# Substitutions in an antibody against a Pseudomonas NIPSNAP family protein

The starting design is an antibody Fv set against a largely helical face of its target, a NIPSNAP family protein from Pseudomonas. All structures and outcomes here are computed, so even plausible binding effects remain unmeasured predictions.

Target sequence: MITCHVRYIIDPYQLDAFERYARAWIPVVTKMGGQHHGYFLPAEGANNVAYCLFSFSSFADYERYRQETAVDPECVRLVEDASELKFIVSYERSFLRPLLG

Starting design: VH: EVQLQQSGAELVRPGALVKLSCKASGFDLKQDSIHWVKQRPEQGLEWIGRIYPLFEFTIYDPKFQGKASITADTSSNTAYLQLSSLTSEDTAVYYCARDVYRKGYFFIAYWGQGTSVTVSS VL: DIQMTQSPASLSVSVGETVTITCRASENVDNELAWYQQKQGKSPQLLVYAASNLADGVPSRFSGSGSGTQYSLKINSLQSEDFGNYYCQHNKKGRPVTFGGGTKLEIK

Backbone model:
């Protein structure tokens, strides 16, 4: 099992847009065979940093997920609209081995 | 089948307000942007603006700031155009239109049938 | 806003002729350019998207070309059903959409 950690730098004045984007992605990950662990939004401290965690059984399954989202009209629209509205400034992906219990 | 069905013709007085509707079928309004376009009699097409219903975000041509208000109700799959402080210059046919994505590009492919608005005293 | 200058404003031609309509953008529009046909009393209909891609169901006598700031719509062997109004339109990401002023294509 592999966990994708995403650290987002977001526009703090467009947090509502980022929340709507995030909510749309949660069921997509699940539909495509992943387990979504949630988004974590600014509360105290930095007002422009958010995190996301989701897992797949393998890197092969993660690669398949990336290929499917690249051609899915709903996913393409999400990414394109995010790019136009610019509520995500940047992000970093890290791939981690989960340690559960 | 993708369709955009617009509300019926409006005959209104100067200074009034009108709200036009555009009901989408064959696709989920949240998944796309909806454009509104104005065409005065015997004249060309003018873009009013577009809405991204998922984000509740609207972009207007500067000429229509303060004149037009674009909204959407995703539960009824309907987009709206509200025009305020109507004058004879607002007499036109108003179209709603939908983008599609193909071959790496978004483009307007589907148009509603248009709604005629006539402003007369 | 990006200005779209369309020419000619009107054109009187005979069936069977070849016509070219041009559209010049005030800025590069990155091939985000479409062409529409509008017949009297009807909604616009898409002919070409992304500068050169023919929309489904559009006859092959229509073609689009161009890049950057200069774009053209060509109609080979004009048919009687091709008379009407033609508009170019850009959809450059992050910019308000604008249409060209239109070209009225009339039978000679």

Numbering runs sequentially along each chain. Heavy-chain Asp32 and Asp99 form salt bridges with target Arg77, while heavy-chain Tyr101 and Phe106 rest against target Val76. The CDR-H2 loop reaches target Arg20, Glu84 and Leu85, and light-chain Lys93 meets target Glu80 and Ser83. Each trial modifies the best design so far, called the baseline.

## Heavy-chain F57W + I59V

In CDR-H2, Phe57 rests on target Leu85 and Ile59 grazes target Glu84. Is predicted binding preserved with F57W + I59V?

No, it is reduced, and no reliable pose emerges. Tryptophan may be too bulky here, though this trial cannot separate the two substitutions.

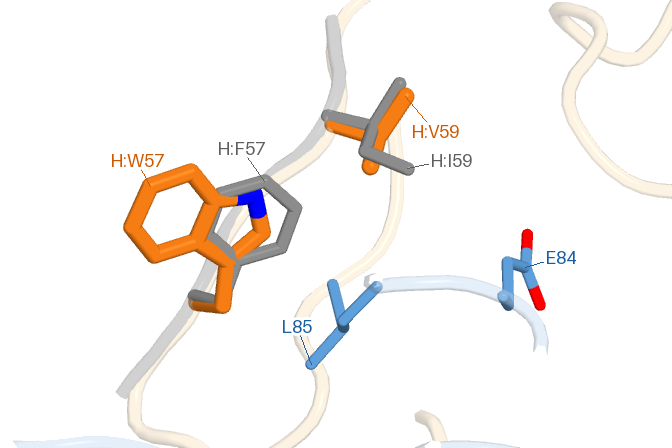
Heavy-chain F57W + I59V overlaid on the baseline pose near target Glu84 and Leu85, with old side chains gray, new ones orange and target residues blue. Throughout, dashed lines are the polar contacts of just the one model drawn; the discussion ignores those that don't recur across predictions.

## Heavy-chain I59V

Ile59, with its slight contact to target Glu84, now changes alone. Where does I59V land relative to the baseline?

On par in predicted binding, so the baseline stays. Valine makes no consistent target contact. Ile59 apparently contributes little, which points to tryptophan as the previous trial's likelier problem.

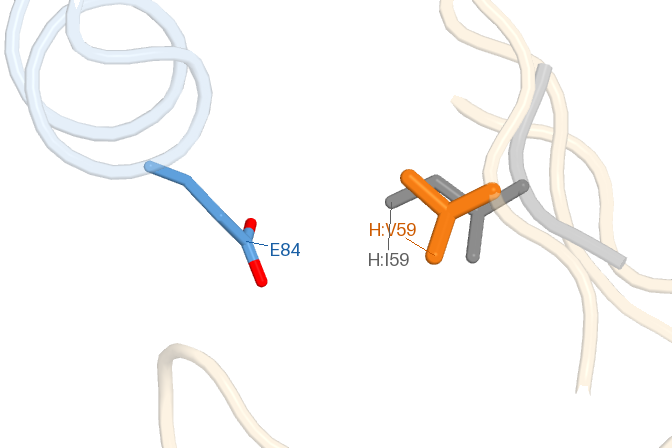
Heavy-chain I59V beside target Glu84.

## Heavy-chain D32G + L54V + I59L + Y101R

Asp32 pairs with target Arg77, and Tyr101 leans on target Val76. Leu54 skims target Arg20 and Leu78, as Ile59 does Glu84. Should this variant bind worse than the baseline?

Yes, it is predicted to be far worse, with no dependable pose. Removing an acid and adding an arginine near target Arg77 could be unfavorable, but no single substitution can be blamed.

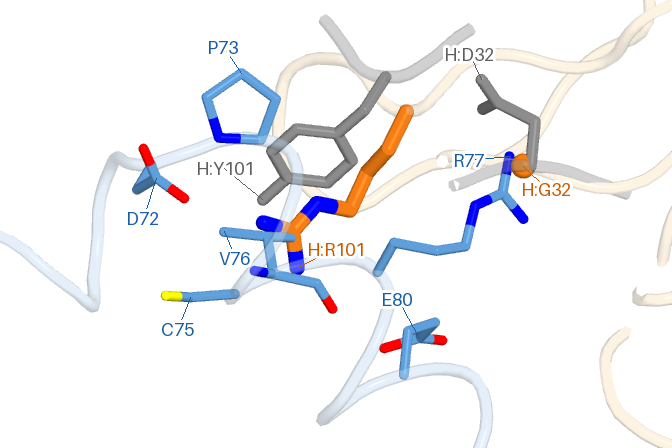
Heavy-chain Y101R and D32G overlaid on the baseline pose near target Pro73, Val76 and Arg77.

## Heavy-chain E56D + light-chain G94K

Heavy-chain Glu56 forms a salt bridge with target Arg20, and light-chain Gly94 just reaches target Glu84. Does this variant bind less well?

No, it is predicted to bind about as well, and the baseline stands. Asp56 only brushes target Arg20, and Lys94 target Ser83. Heavy-chain Gln31 loses its backbone hydrogen bond to target Arg77, while heavy-chain Phe55 gains contact with target Arg20, perhaps offsetting the lost salt bridge.

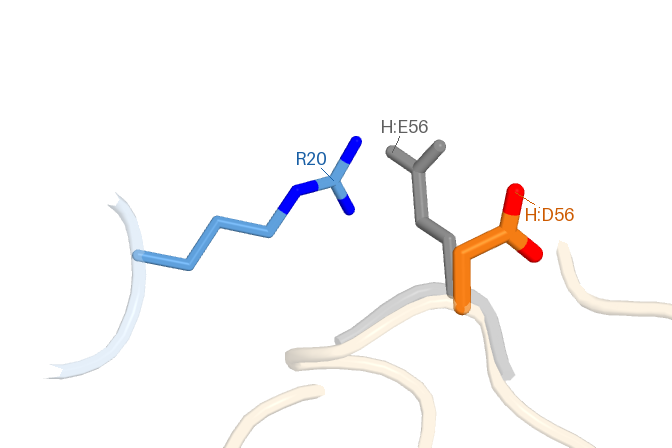
Heavy-chain E56D beside target Arg20.

## Light-chain K93N

Lys93 in CDR-L3 lies against target Glu80 and hydrogen-bonds to target Ser83. Is binding lost with K93N?

Yes, predicted binding falls sharply, and the pose becomes uncertain. Asparagine is shorter and neutral, so it probably lacks the reach and charge that suit this acidic patch.

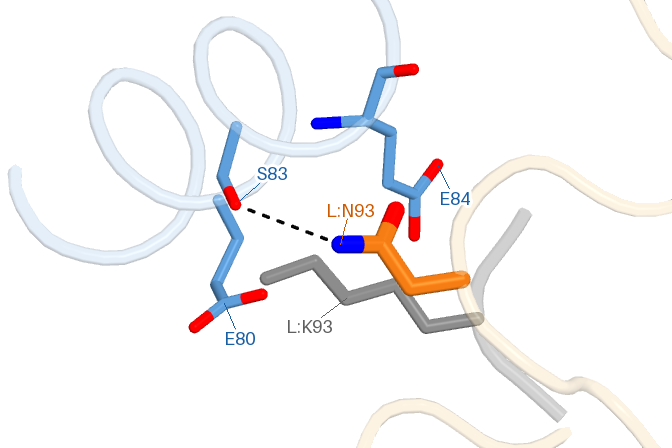
Light-chain K93N near target Glu80, Ser83 and Glu84.

## Heavy-chain D99S + Y101D + light-chain K93N + G94L

Heavy-chain Asp99 pairs with target Arg77, and Tyr101 touches target Val76. Light-chain Lys93 and Gly94 face target Glu80, Ser83 and Glu84. Does binding survive these substitutions?

No, it is predicted to be greatly reduced, without a reliable pose. K93N alone has a similar effect, so little can be inferred about the other three.

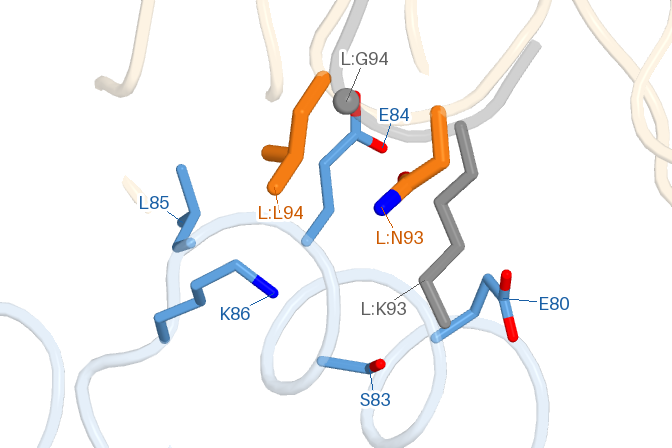
Light-chain K93N + G94L overlaid on the baseline pose near target Glu80, Ser83 and Glu84.

## Light-chain G94Q

Gly94 has no side chain and only grazes target Glu84. How does G94Q compare with the baseline?

Predicted binding is about level, so the substitution is not kept. Gln94 hydrogen-bonds to the backbone of target Ser83 and lies against Glu84, while heavy-chain Gln31 loses its bond to target Arg77. These changes may cancel: a new contact need not be a net gain.

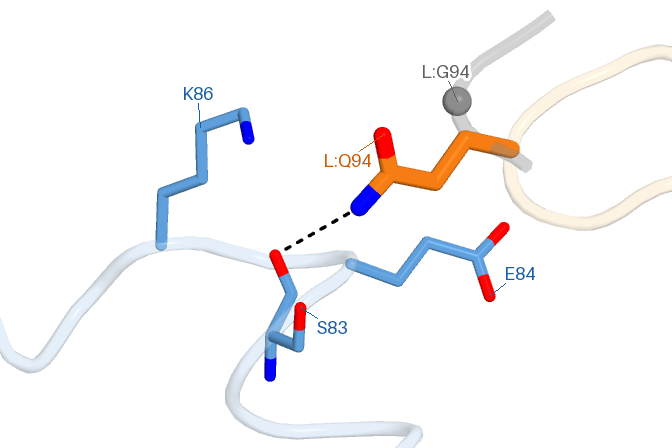
Light-chain G94Q near target Ser83, Glu84 and Lys86.

## Heavy-chain F57Y + Y101M

Phe57 covers target Leu85, and Tyr101 covers target Val76. Should F57Y + Y101M be expected to bind worse?

No, about the same, and the baseline is retained. The pose, however, is different. Tyr57 hydrogen-bonds to target Thr69 and touches Ala70 and Val79, while Met101 meets target Glu84. The tie therefore says little about either substitution in the original pose.

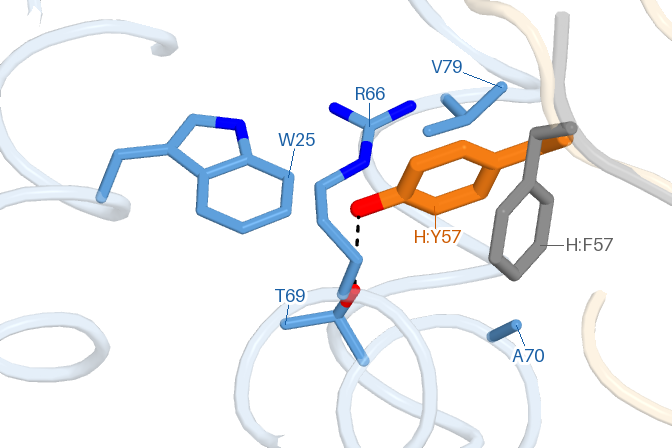
Heavy-chain F57Y near target Thr69, Ala70 and Val79, with the old binder overlaid on the new pose.

## Heavy-chain D32R

Asp32 in CDR-H1 forms a salt bridge with target Arg77, and arginine reverses its charge. Does D32R bind less well than the baseline?

No, it is predicted to bind better and becomes the baseline. Arg32 has no stable target contact, but the pose shifts. Heavy-chain Arg50 now forms a salt bridge with target Asp81 and lies against target Arg77 despite their like charges. Heavy-chain Tyr52 leaves target Glu84, and Gln31 loses its bond to target Arg77. The gain seems to come from this reseating, though the contacts do not fully explain it.

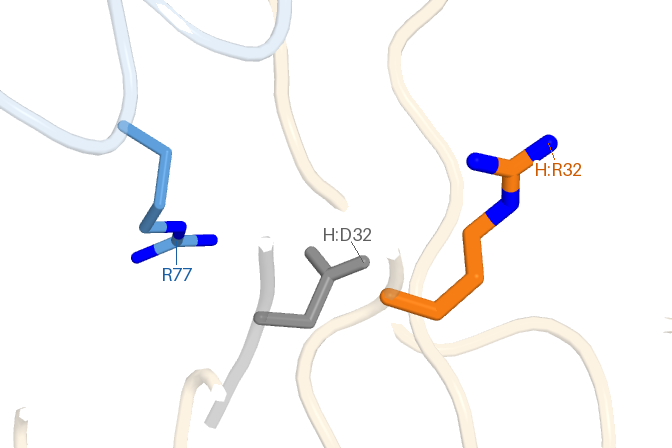
Heavy-chain D32R with target Arg77.

## Heavy-chain D99Q

Asp99 in CDR-H3 still pairs with target Arg77. Does binding decline with D99Q?

Yes, steeply in the prediction, and no trustworthy pose remains. Glutamine can hydrogen-bond but has no charge. With heavy-chain Asp32 gone and Arg50 nearby, target Arg77 probably depends on this acidic partner.

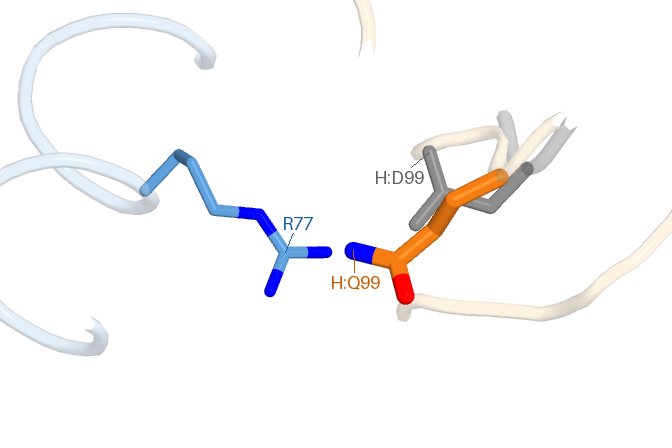
Heavy-chain D99Q overlaid on the baseline pose beside target Arg77.

## Heavy-chain Y101R

In the shifted pose, Tyr101 rests on target Pro73 and Val76. Is binding maintained with Y101R?

No, it is predicted to be much weaker, and the pose is unresolved. Arginine likely fares poorly against this nonpolar patch, with target Arg77 close by. This substitution may also have contributed to the earlier loss in the combination containing it.

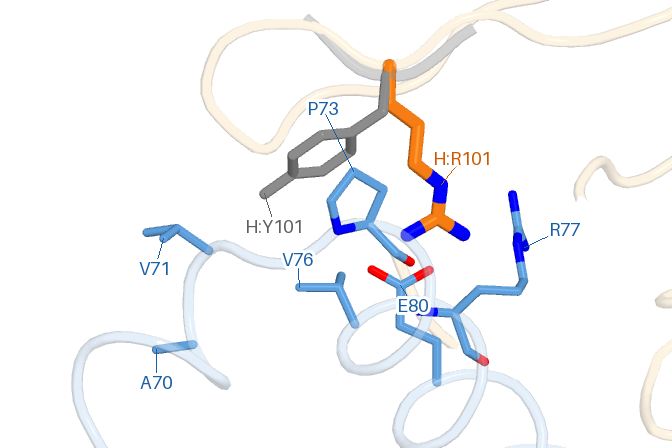
Heavy-chain Y101R overlaid on the baseline pose near target Val71, Pro73, Val76 and Arg77.

## Heavy-chain Y52F + F55I + E56D + F57H

Tyr52 now lies against target Arg77. Phe55 touches target Ala24 and Leu78, with a backbone hydrogen bond to Arg20, which Glu56 only skims. Phe57 contacts target Ala17, Tyr21, Leu78, Asp81, Leu85 and Phe87. Where does this variant land?

Above the baseline in predicted binding, and all four substitutions carry forward. Phe52 adds target Leu78, Ile55 keeps the backbone bond and rests on target Arg20 and Leu78, and Asp56 remains marginal. His57 hydrogen-bonds to target Asp81 and touches Leu85. Heavy-chain Leu54 settles onto target Ala24 and Leu78, and Arg32 reaches target Pro73, while Ile59 leaves target Leu85. Smaller side chains may let the loop fit more snugly, but the credit is shared.

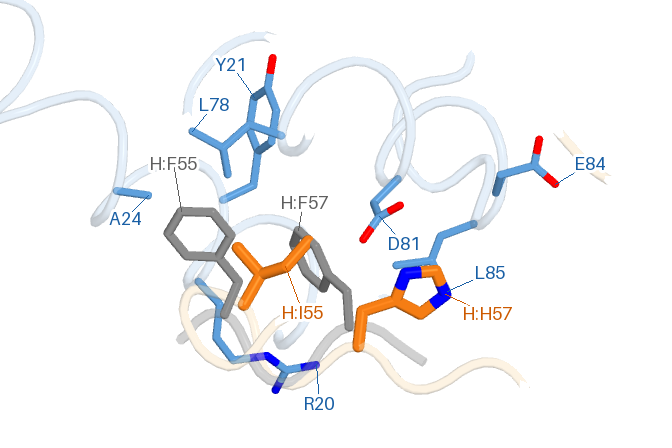
Heavy-chain F57H and F55I near target Arg20, Leu78, Asp81 and Leu85.

## Heavy-chain S33Q + F52W

Ser33 hydrogen-bonds to target Arg77, and Phe52 sits on target Arg77 and Leu78. Should S33Q + F52W bind worse?

Yes, far worse than the baseline by prediction. Trp52 spreads onto target Glu74 and Asp81, but Gln33 touches target Arg77 without the hydrogen bond. Heavy-chain Gln31, Arg32 and Arg50 lose contacts with target Glu74, Pro73 and Arg77, respectively. Despite gains elsewhere, the larger pair probably crowds the center of the interface.

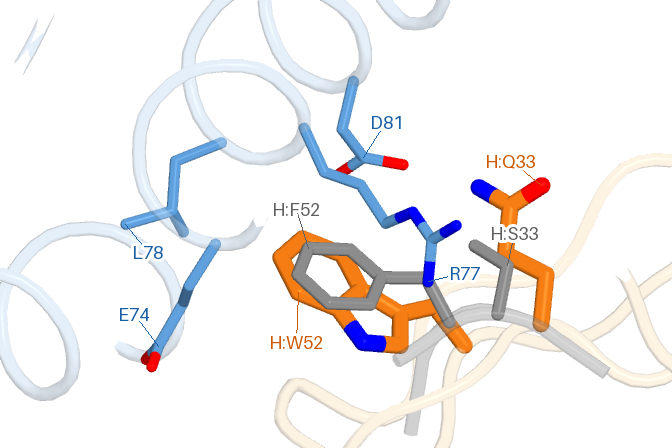
Heavy-chain F52W and S33Q near target Glu74, Arg77, Leu78 and Asp81.

## Heavy-chain L54F + light-chain K93R

Heavy-chain Leu54 nestles among target Ala24, Glu74 and Leu78, and light-chain Lys93 rests on target Glu80. Does this variant bind less well?

Yes, it is predicted to bind much less well. Arg93 gains a salt bridge with target Glu80, but Phe54 retains only target Ala24, and heavy-chain Arg32 leaves target Pro73. A poorly fitting ring is a plausible cause, although neither substitution is tested alone.

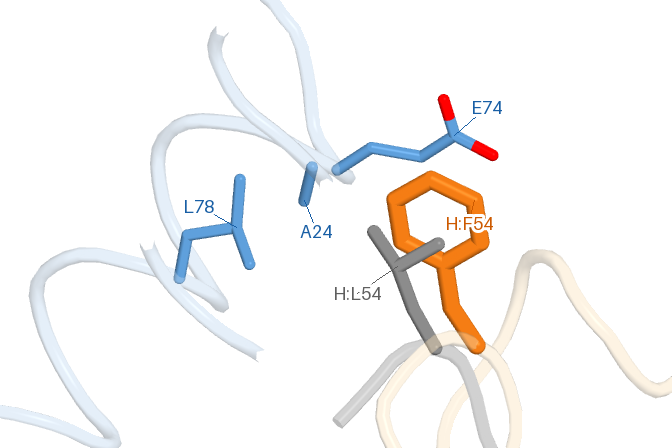
Heavy-chain L54F near target Ala24, Glu74 and Leu78.

## Heavy-chain Q31H + Y101L

Gln31 hydrogen-bonds to target Glu74, and Tyr101 covers target Val71, Pro73 and Val76. Is binding lost with Q31H + Y101L?

No, predicted binding improves, and both substitutions are kept. His31 preserves the hydrogen bond and also packs against target Glu74. Leu101 holds the same patch, and light-chain Lys93 gains a salt bridge with target Glu80. Leucine plausibly suits that nonpolar surface, but its share of the gain is unknown.

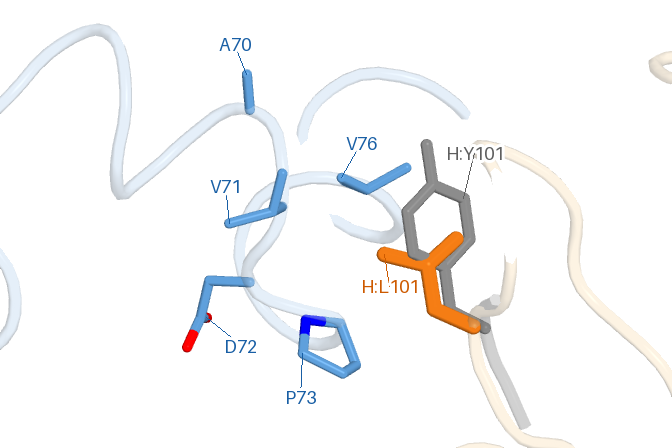
Heavy-chain Y101L near target Val71, Pro73 and Val76.

## The resulting design

The best design overall carries heavy-chain Q31H + D32R + Y52F + F55I + E56D + F57H + Y101L. It is predicted to bind far better than the starting design, with a confidently modelled interface.

Final design: VH: EVQLQQSGAELVRPGALVKLSCKASGFDLKHRSIHWVKQRPEQGLEWIGRIFPLIDHTIYDPKFQGKASITADTSSNTAYLQLSSLTSEDTAVYYCARDVLRKGYFFIAYWGQGTSVTVSS VL: DIQMTQSPASLSVSVGETVTITCRASENVDNELAWYQQKQGKSPQLLVYAASNLADGVPSRFSGSGSGTQYSLKINSLQSEDFGNYYCQHNKKGRPVTFGGGTKLEIK

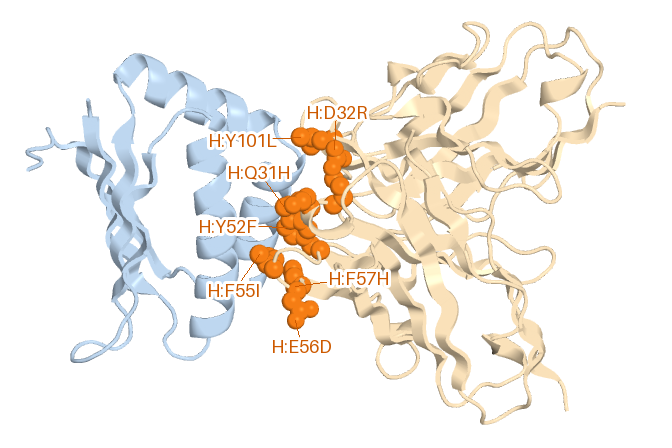
The final complex, with the target pale blue, the binder pale orange and the substituted side chains as orange spheres.

## What this target wants from a binder

Around target Arg77, the predictions favor an acid at heavy-chain 99 and a small hydrogen-bonding Ser33, with Arg32 preferred over a second acid. Target Glu74, Glu80 and Asp81 suit basic or hydrogen-bonding partners: heavy-chain His31, Arg50 and His57, and light-chain Lys93.

Nonpolar side chains carry the rest. Heavy-chain Phe52 and Leu54 cover target Leu78, with Ile55 against target Arg20, while heavy-chain Leu101 and Phe106 cover target Pro73 and Val76. Heavy-chain 56 and 59 and light-chain 94 appear more tolerant, at least in the starting pose.

The predictions most clearly disfavor glutamine at heavy-chain 99, arginine at heavy-chain 101 and asparagine at light-chain 93. Bulkier side chains at heavy-chain 33, 52, 54 and 57 also look risky, though that evidence comes only from combined substitutions.